Designing a minibinder against a Ppx/GppA phosphatase domain

The binder covers a surface made of loops and short stretches of helix on a Ppx/GppA phosphatase N-terminal domain-containing protein from Bacillota. One side of the site is a loop bearing a phenylalanine, and the other mixes glycines and valines with charged side chains. Nothing here is measured in a lab: structures and outcomes alike are computed by a model.

Target sequence: MKNETFRGKSAVIDVGSNSVRLMLVADGKVLYKTLDTTRLGDGIAFSPRLKEEAQERTANAIAAFKNRAEAEGAAIVYAYATAAVREAENKDEFLRLVKEKSGIDLSVLSGEEEAALGMSGALHSADGATLDVGGASTEIAVRHAGKIVYKKSVPLGVVRLKDLCGRDLRKIGGLCEREAEEFRDAKDFLRFVCGNMTAIGGTATTLGAMKADLKEYDGKKVTGTKITAVEMKIYAEKLLTLPVCEIEKFPCMPKKRADVIGGGAAWIEALMRTLSLSEITVSDEDNLEGYAREKGLL

Starting binder, 83 residues: LSREELAKGLRIRKNEALEEMGEPSVDPTDDELYRDLLEAYRDDPDGTIAWVGKFLASLFGISEEEAREAVRELIRELEEEEQ

Computed backbone of the complex, before any changes:
């Protein structure tokens, strides 16, 4: 079966907890991406409900992006939502508001659908493995012969690691070594893909930007960057021993990430050791590109 | 769950939610965390207890029922302290 790229102009809208993202696509290429920081997930720490004000500004942003895309010639506008909407008790209220303001039937992705799109974004059509280091959890998945043959989530991420261990090198090392054992069973599946691991998410792309020595962030230059286990160990030691204020001065280092990135490097290094990976590849492509590919737009 | 463990769990939950929002971690005082919890509780009592309880159960490896009861007791104590 052959995949055919849609030749007209199309738009994809990603509705996340922090931002609504718009990607405009034509002739199999991304024309541009933009975002509106609407903070739909404001207040989710202790509440399973989307705030009325957050819903309103997010629905308005979705409508504005649809109108912009149509004014720029998009024949089709797709829109999907992820965890913030999926987990909300009052999601149906929000979905109705989006339909009312924009005419969009917002597609709420399952966790399985979201993961598959993340893999499609990072791996395109190829078999391989992905490593997604988040704030609260880390996911490894393996695709072989077009199917996900391994998927596991461990409840450790860079925010949780900092909250449990601070920036203490010994505590971080011990916890990472213990928790990386939870992924040891992935090793059998990695053999199917020759150990090809692609790291995604903000931790990975920040480390990729460091490796590429970028002065200004450019996801196209970050994607495809390789980091060896030796380099990752060096990054971990450097980023855990430097004061946070010095890390904040690194080019392409988001201030929000400076205090957690050292633990992230240490965590990835421990995973690489446990899985016998000499290197990983970084990708800045995510579920937005994955969604576009599944729709034949890219 | 001790009061100290509950405060630690609330802090971890707060910082994980901030990461979801793309915001930096914070180091709130226990009183700041308790104010946020009470605000959420007063807006949605049952939702808050279930939501926070589910997180704490997962974090501490206890049943959701045990975690929900711990949250209820904390809230009761906090409201008495405001009197």
């Amino acid at each position: 079966m052959k995949n055919e790229t849609f030749r007209g102009k199309s738009a994809v809208i990603d509705v996340g907890s922090n931002s609504v993202r718009l990607m405009l696509v034509a002739d199999g290429k991304v024309l541009y991406k933009t975002l509106d920081t609407t903070r739909l997930g404001d207040g989710i720490a202790f509440s399973p409900r989307l705030k009325e004000e957050a819903q309103e500004r997010t629905a308005n942003a979705i409508a504005a992006f649809k109108n912009r895309a149509e004014a720029e010639g998009a024949a089709i506008v797709y829109a999907y939502a992820t965890a913030a909407v999926r987990e909300a008790e009052n999601k149906d209220e929000f979905l109705r508001l989006v339909k009312e303001k924009s005419g969009i039937d917002l597609s709420v992705l399952s966790g399985e659908e979201e993961a598959a799109l993340g893999m499609s974004g990072a791996l395109h059509s190829a078999d391989g493995a992905t490593l997604d280091v988040g704030g609260a959890s880390t996911e490894i998945a393996v695709r072989h012969a077009g199917k996900i043959v391994y998927k596991k989530s461990v409840p450790l991420g860079v925010v949780r690691l900092k909250d449990l261990c601070g920036r203490d090198l010994r505590k971080i090392g011990g916890l990472c070594e213990r928790e990386a054992e939870e992924f040891r069973d992935a090793k059998d599946f990695l053999r199917f893909v020759c150990g090809n691991m692609t790291a995604i998410g903000g931790t990975a792309t920040t480390l990729g930007a460091m490796k590429a020595d970028l002065k200004e962030y450019d996801g196209k230059k970050v994607t495809g960057t390789k980091i060896t286990a030796v380099e990752m160990k060096i990054y971990a030691e450097k980023l855990l021993t430097l004061p946070v204020c010095e890390i904040e001065k690194f080019p392409c280092m988001p201030k929000k990430r400076a205090d957690v990135i050292g633990g992230g490097a240490a965590w990835i290094e421990a995973l690489m050791r446990t899985l016998s990976l000499s290197e990983i590849t970084v990708s800045d492509e995510d579920n937005l590109e994955g969604y576009a590919r599944e729709k034949g737009l890219l | 769950l001790s009061r100290e463990e509950l405060a630690k769990g609330l802090r971890i939950r707060k910082n994980e939610a901030l990461e979801e929002m793309g915001e930096p971690s914070v180091d709130p005082t226990d009183d700041e965390l308790y104010r946020d919890l009470l605000e959420a509780y007063r807006d949605d009592p049952d939702g808050t207890i279930a939501w926070v309880g589910k997180f704490l159960a997962s974090l501490f490896g206890i049943s959701e029922e045990e975690a929900r009861e711990a949250v209820r007791e904390l809230i009761r104590e906090l409201e008495e302290e405001e009197q």

In the starting design, three binder helices gather around target F46, while helix 1 also reaches target S17, R160 and R257. Replacements are always in the binder, and each mutant is compared with the parent, meaning the best design so far.

1. M21T leaves computed binding about the same. Binder M21, on helix 1, lies against target S17, R39, G41 and D42 and makes a backbone hydrogen bond to target N18. The shorter threonine touches only G41, while binder E16 gains packing against target R160. Methionine's broad reach therefore seems dispensable, but the parent stays.

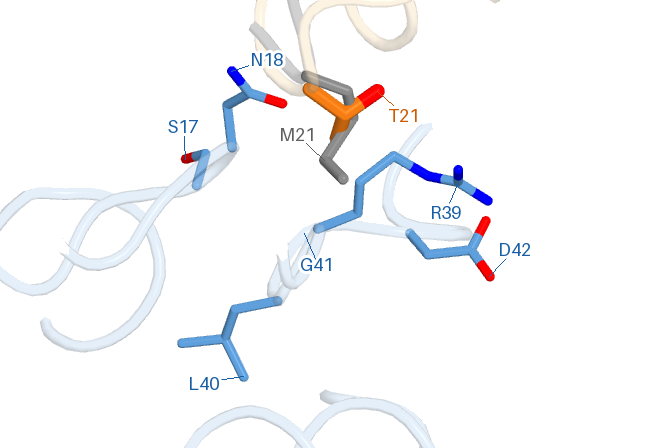
M21T near target S17, N18, R39, G41 and D42, with the old side chain gray, the new one orange and target residues blue. Throughout, dashed lines are the polar contacts of just the one model drawn; the text goes by what most predictions agree on, which may be fewer bonds.

2. M21F is predicted to diminish binding. Phenylalanine still meets target G41 and D42 and makes backbone hydrogen bonds to target N18 and R39, but no longer packs against S17 or R39. Binder A17 and L37 also lose touch with target I44 and F46, respectively. Since threonine is tolerated, the likely trouble is a bulky, rigid ring disturbing the fit. M21 is retained.

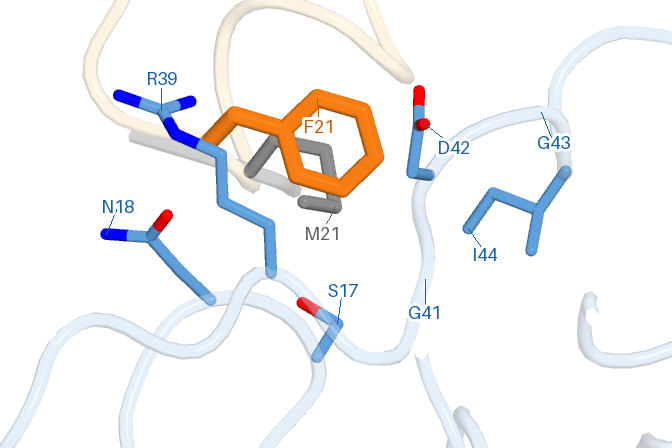
M21F beside target S17, N18, R39 and G41 through I44.

3. R13L/E23R is far less likely to bind, by the model, and is dropped. In the parent, R13 on helix 1 hydrogen-bonds to the backbone of target I44 and A45, and E23 in the following loop forms a salt bridge with target R39. The mutant cannot be placed reliably, so its contacts are unknown. A leucine side chain cannot make those hydrogen bonds, and arginine may repel R39, so either replacement could be responsible.

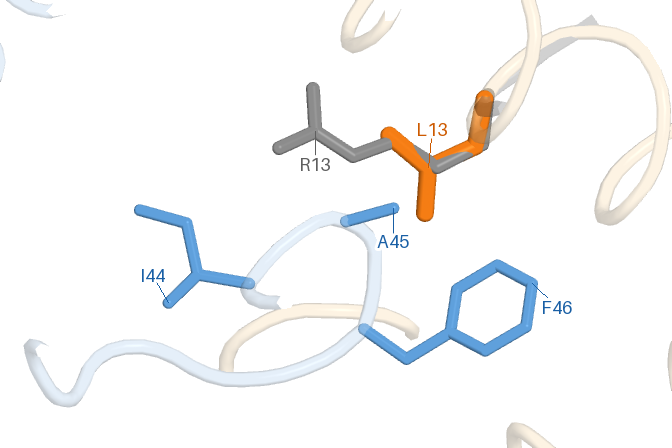
R13L next to target I44, A45 and F46.

4. With T48S, computed binding goes up, and this mutant becomes the parent. At this helix 3 position, threonine and serine both hydrogen-bond to the backbone of target F46. Serine keeps the hydroxyl and sheds a methyl group, which might ease the fit, but the contacts do not explain the gain.

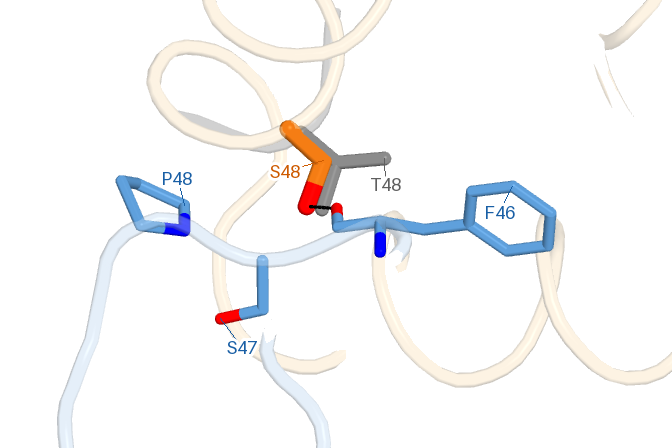
T48S with target F46, S47 and P48.

5. E19Y/D44N is predicted to boost binding, and both replacements are carried forward. On helix 1, Y19 trades glutamate's salt bridge with target R257 for a hydrogen bond. It keeps contact with target G135 and V159, reaches V158 as well, and adds a backbone hydrogen bond to target K256. In the loop before helix 3, N44 still rests against target R49 but now hydrogen-bonds to target E89, where aspartate put two negative charges close together. Covering the valines and relieving repulsion are both plausible benefits, though neither is tested alone.

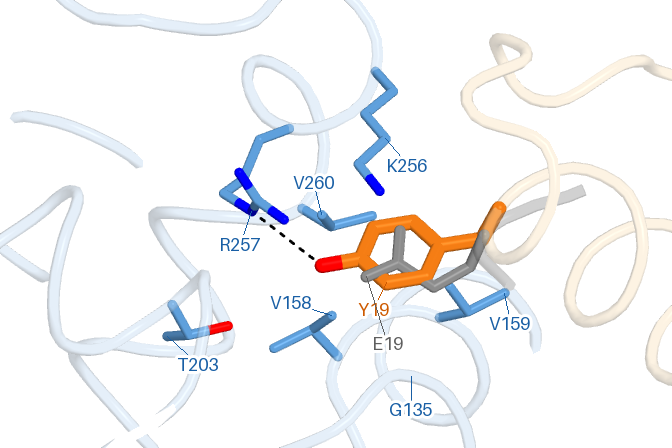
E19Y among target G135, V158, V159, K256 and R257.

6. R13N/A40K is computed to be unfavorable. The shorter N13 still touches target F46 but loses arginine's hydrogen bonds to the target backbone at I44 and A45. On helix 2, K40 keeps alanine's contact with F46, adds target S47 and bonds to the backbone of target G43 and A45. These additions may fail to make up for the arginine, or the lysine may carry its own cost. Neither is kept.

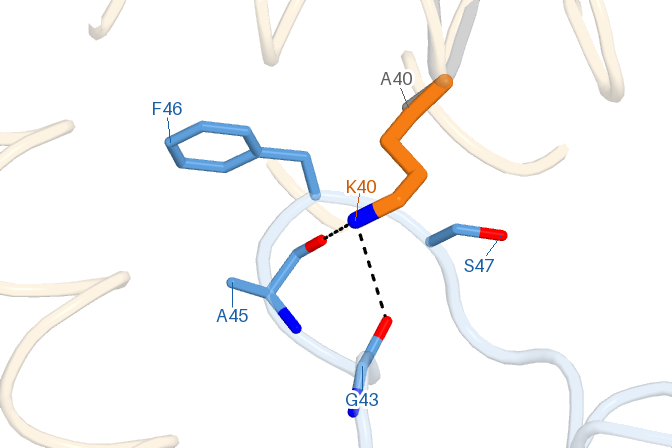
A40K alongside target G43, A45, F46 and S47.

7. R13Y/E20L is expected to hurt binding badly, so the parent stands. Y13 lies against target A45 without arginine's backbone hydrogen bonds or its contact with target F46. Further along helix 1, L20 gives up glutamate's hydrogen bond to target S17 and only grazes target S17, N18 and I44. Both positions lose polar contacts, and either loss could contribute.

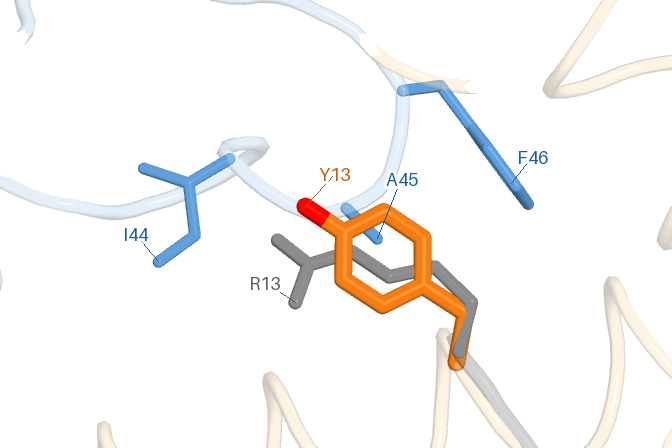
R13Y beside target I44, A45 and F46.

8. N15Q makes little difference to predicted binding and is not adopted. Glutamine stays against target D163 but lacks the hydrogen bond that asparagine makes to it from helix 1. Binder S25 meanwhile gains hydrogen bonds to target K162 and D259. These changes may cancel, or none may matter much.

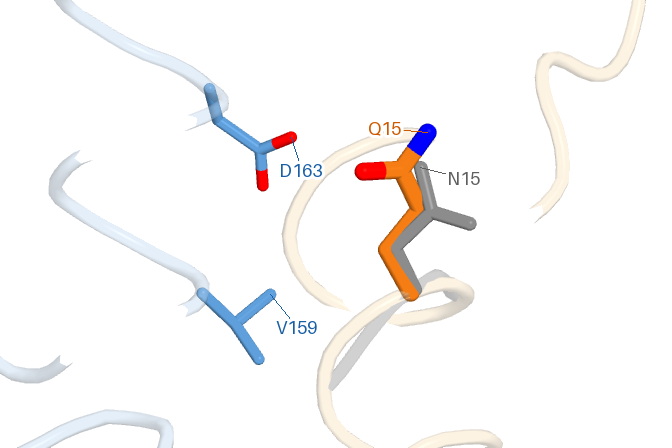
N15Q near target V159 and D163.

9. The L37Y mutant is more likely to bind, by the model, and takes over as parent. Both side chains sit against target F46 from helix 2, but tyrosine offers an aromatic ring that may suit the phenylalanine better. Binder N44 also gains a hydrogen bond to target S47, so part of the benefit could be indirect.

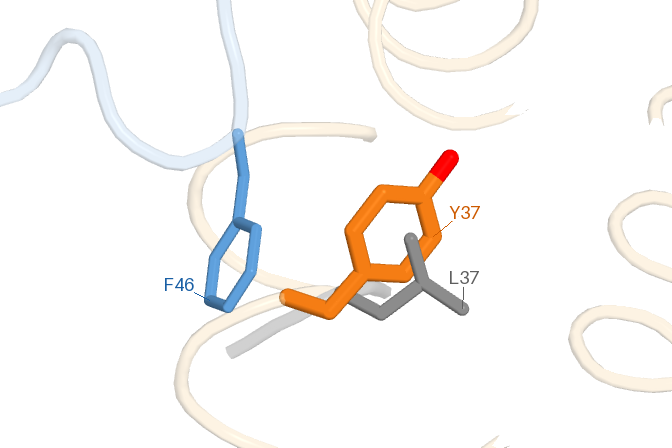
L37Y with target F46.

10. Computed binding goes down sharply with L10Y/W51G, which is discarded. Y10 on helix 1 touches target F46, as leucine does. In the parent, W51 on helix 3 covers target F46, S47, P48 and E87 and hydrogen-bonds to the backbone of target I44 and A45, whereas glycine holds no lasting contact. Glycine can also weaken a helix. Losing tryptophan is the likelier cause, although this pair does not isolate it.

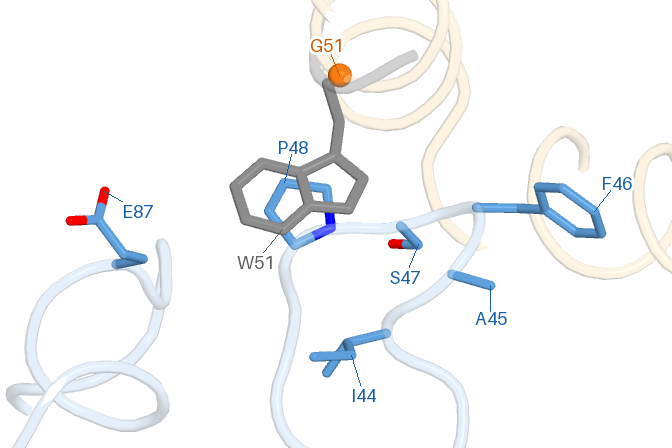
W51G facing target I44 through P48 and E87.

11. Y37R is computed to be strongly unfavorable. Arginine only brushes target F46, and the hydrogen bond from binder N44 to target S47 disappears. Taken with leucine and tyrosine, this suggests that the position needs a nonpolar surface against the ring, which a flexible, charged side chain supplies poorly. Y37 remains.

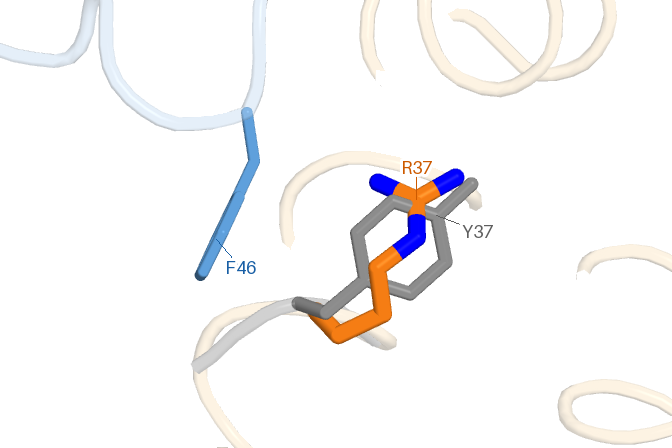
Y37R next to target F46.

12. P24Q is expected to neither help nor hurt. Proline and glutamine both touch target K256 from the loop after helix 1, and binder E23 gains a salt bridge with that lysine. An exposed ion pair often adds little because water competes for the charges, which may apply here. The parent keeps P24.

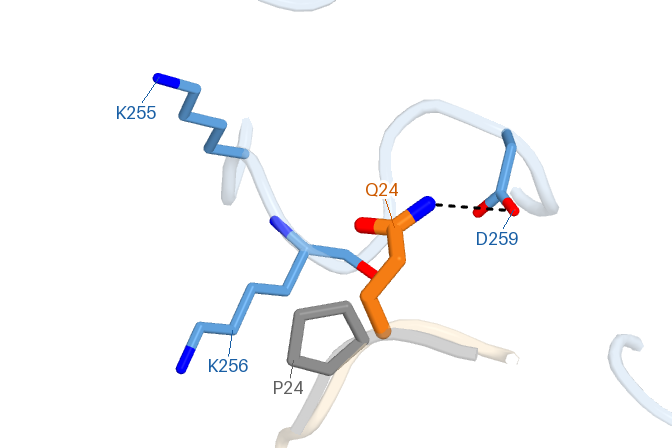
P24Q near target K255, K256 and D259.

13. W51R is predicted to diminish binding and is set aside. Arginine preserves the hydrogen bond to the backbone of target I44 and the packing against target F46 and P48. It loses tryptophan's bond to target A45 and its contacts with target S47 and E87. This single replacement shows that position 51 matters to the prediction, probably because the broad indole ring covers the loop more fully.

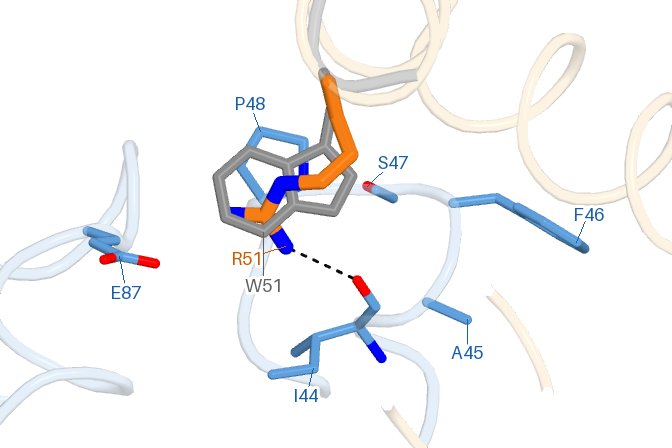
W51R beside target I44 through P48 and E87.

14. For R13Y/N44H, computed binding goes down steeply, and the parent is unchanged. Y13 touches only target F46, again without the backbone hydrogen bonds. H44 keeps asparagine's bond to target E89 and meets target R49, but loses the bond to target S47. Binder A17 also parts from target A45, and binder W51 loses its bond to target I44. The grip on this loop appears looser, with R13Y a recurring but unproven suspect.

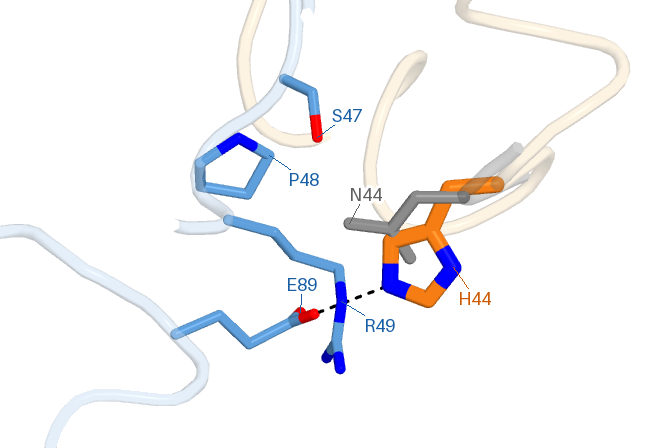
N44H among target S47, P48, R49 and E89.

The best design is mutant 9, which carries E19Y/L37Y/D44N/T48S and is, by the model, far more likely to bind than the starting design.

Final sequence: LSREELAKGLRIRKNEALYEMGEPSVDPTDDELYRDYLEAYRDNPDGSIAWVGKFLASLFGISEEEAREAVRELIRELEEEEQ

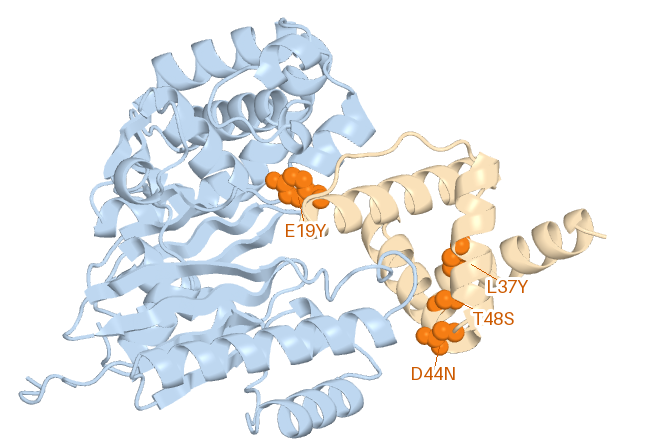
The final complex, with the target pale blue, the binder pale orange and the E19Y/L37Y/D44N/T48S side chains as orange spheres.

The predictions favor a binder that encloses target F46 and hydrogen-bonds to the backbone of its loop. That means tyrosine at binder position 37 and tryptophan at 51, with L10, A40 and V52 adding nonpolar contact, and serine in preference to threonine at 48. Binder R13 looks worth keeping, since every mutant lacking it fares worse, although each also carries a second replacement. Tyrosine at 19, against target V158, V159 and R257, and neutral asparagine at 44, beside target E89, are favored as a pair.

The model tolerates glutamine at binder position 15 or 24 and threonine at 21. It disfavors phenylalanine at 21 and arginine in place of either aromatic residue at 37 or 51, and stripping away the side chain at 51 is probably also best avoided.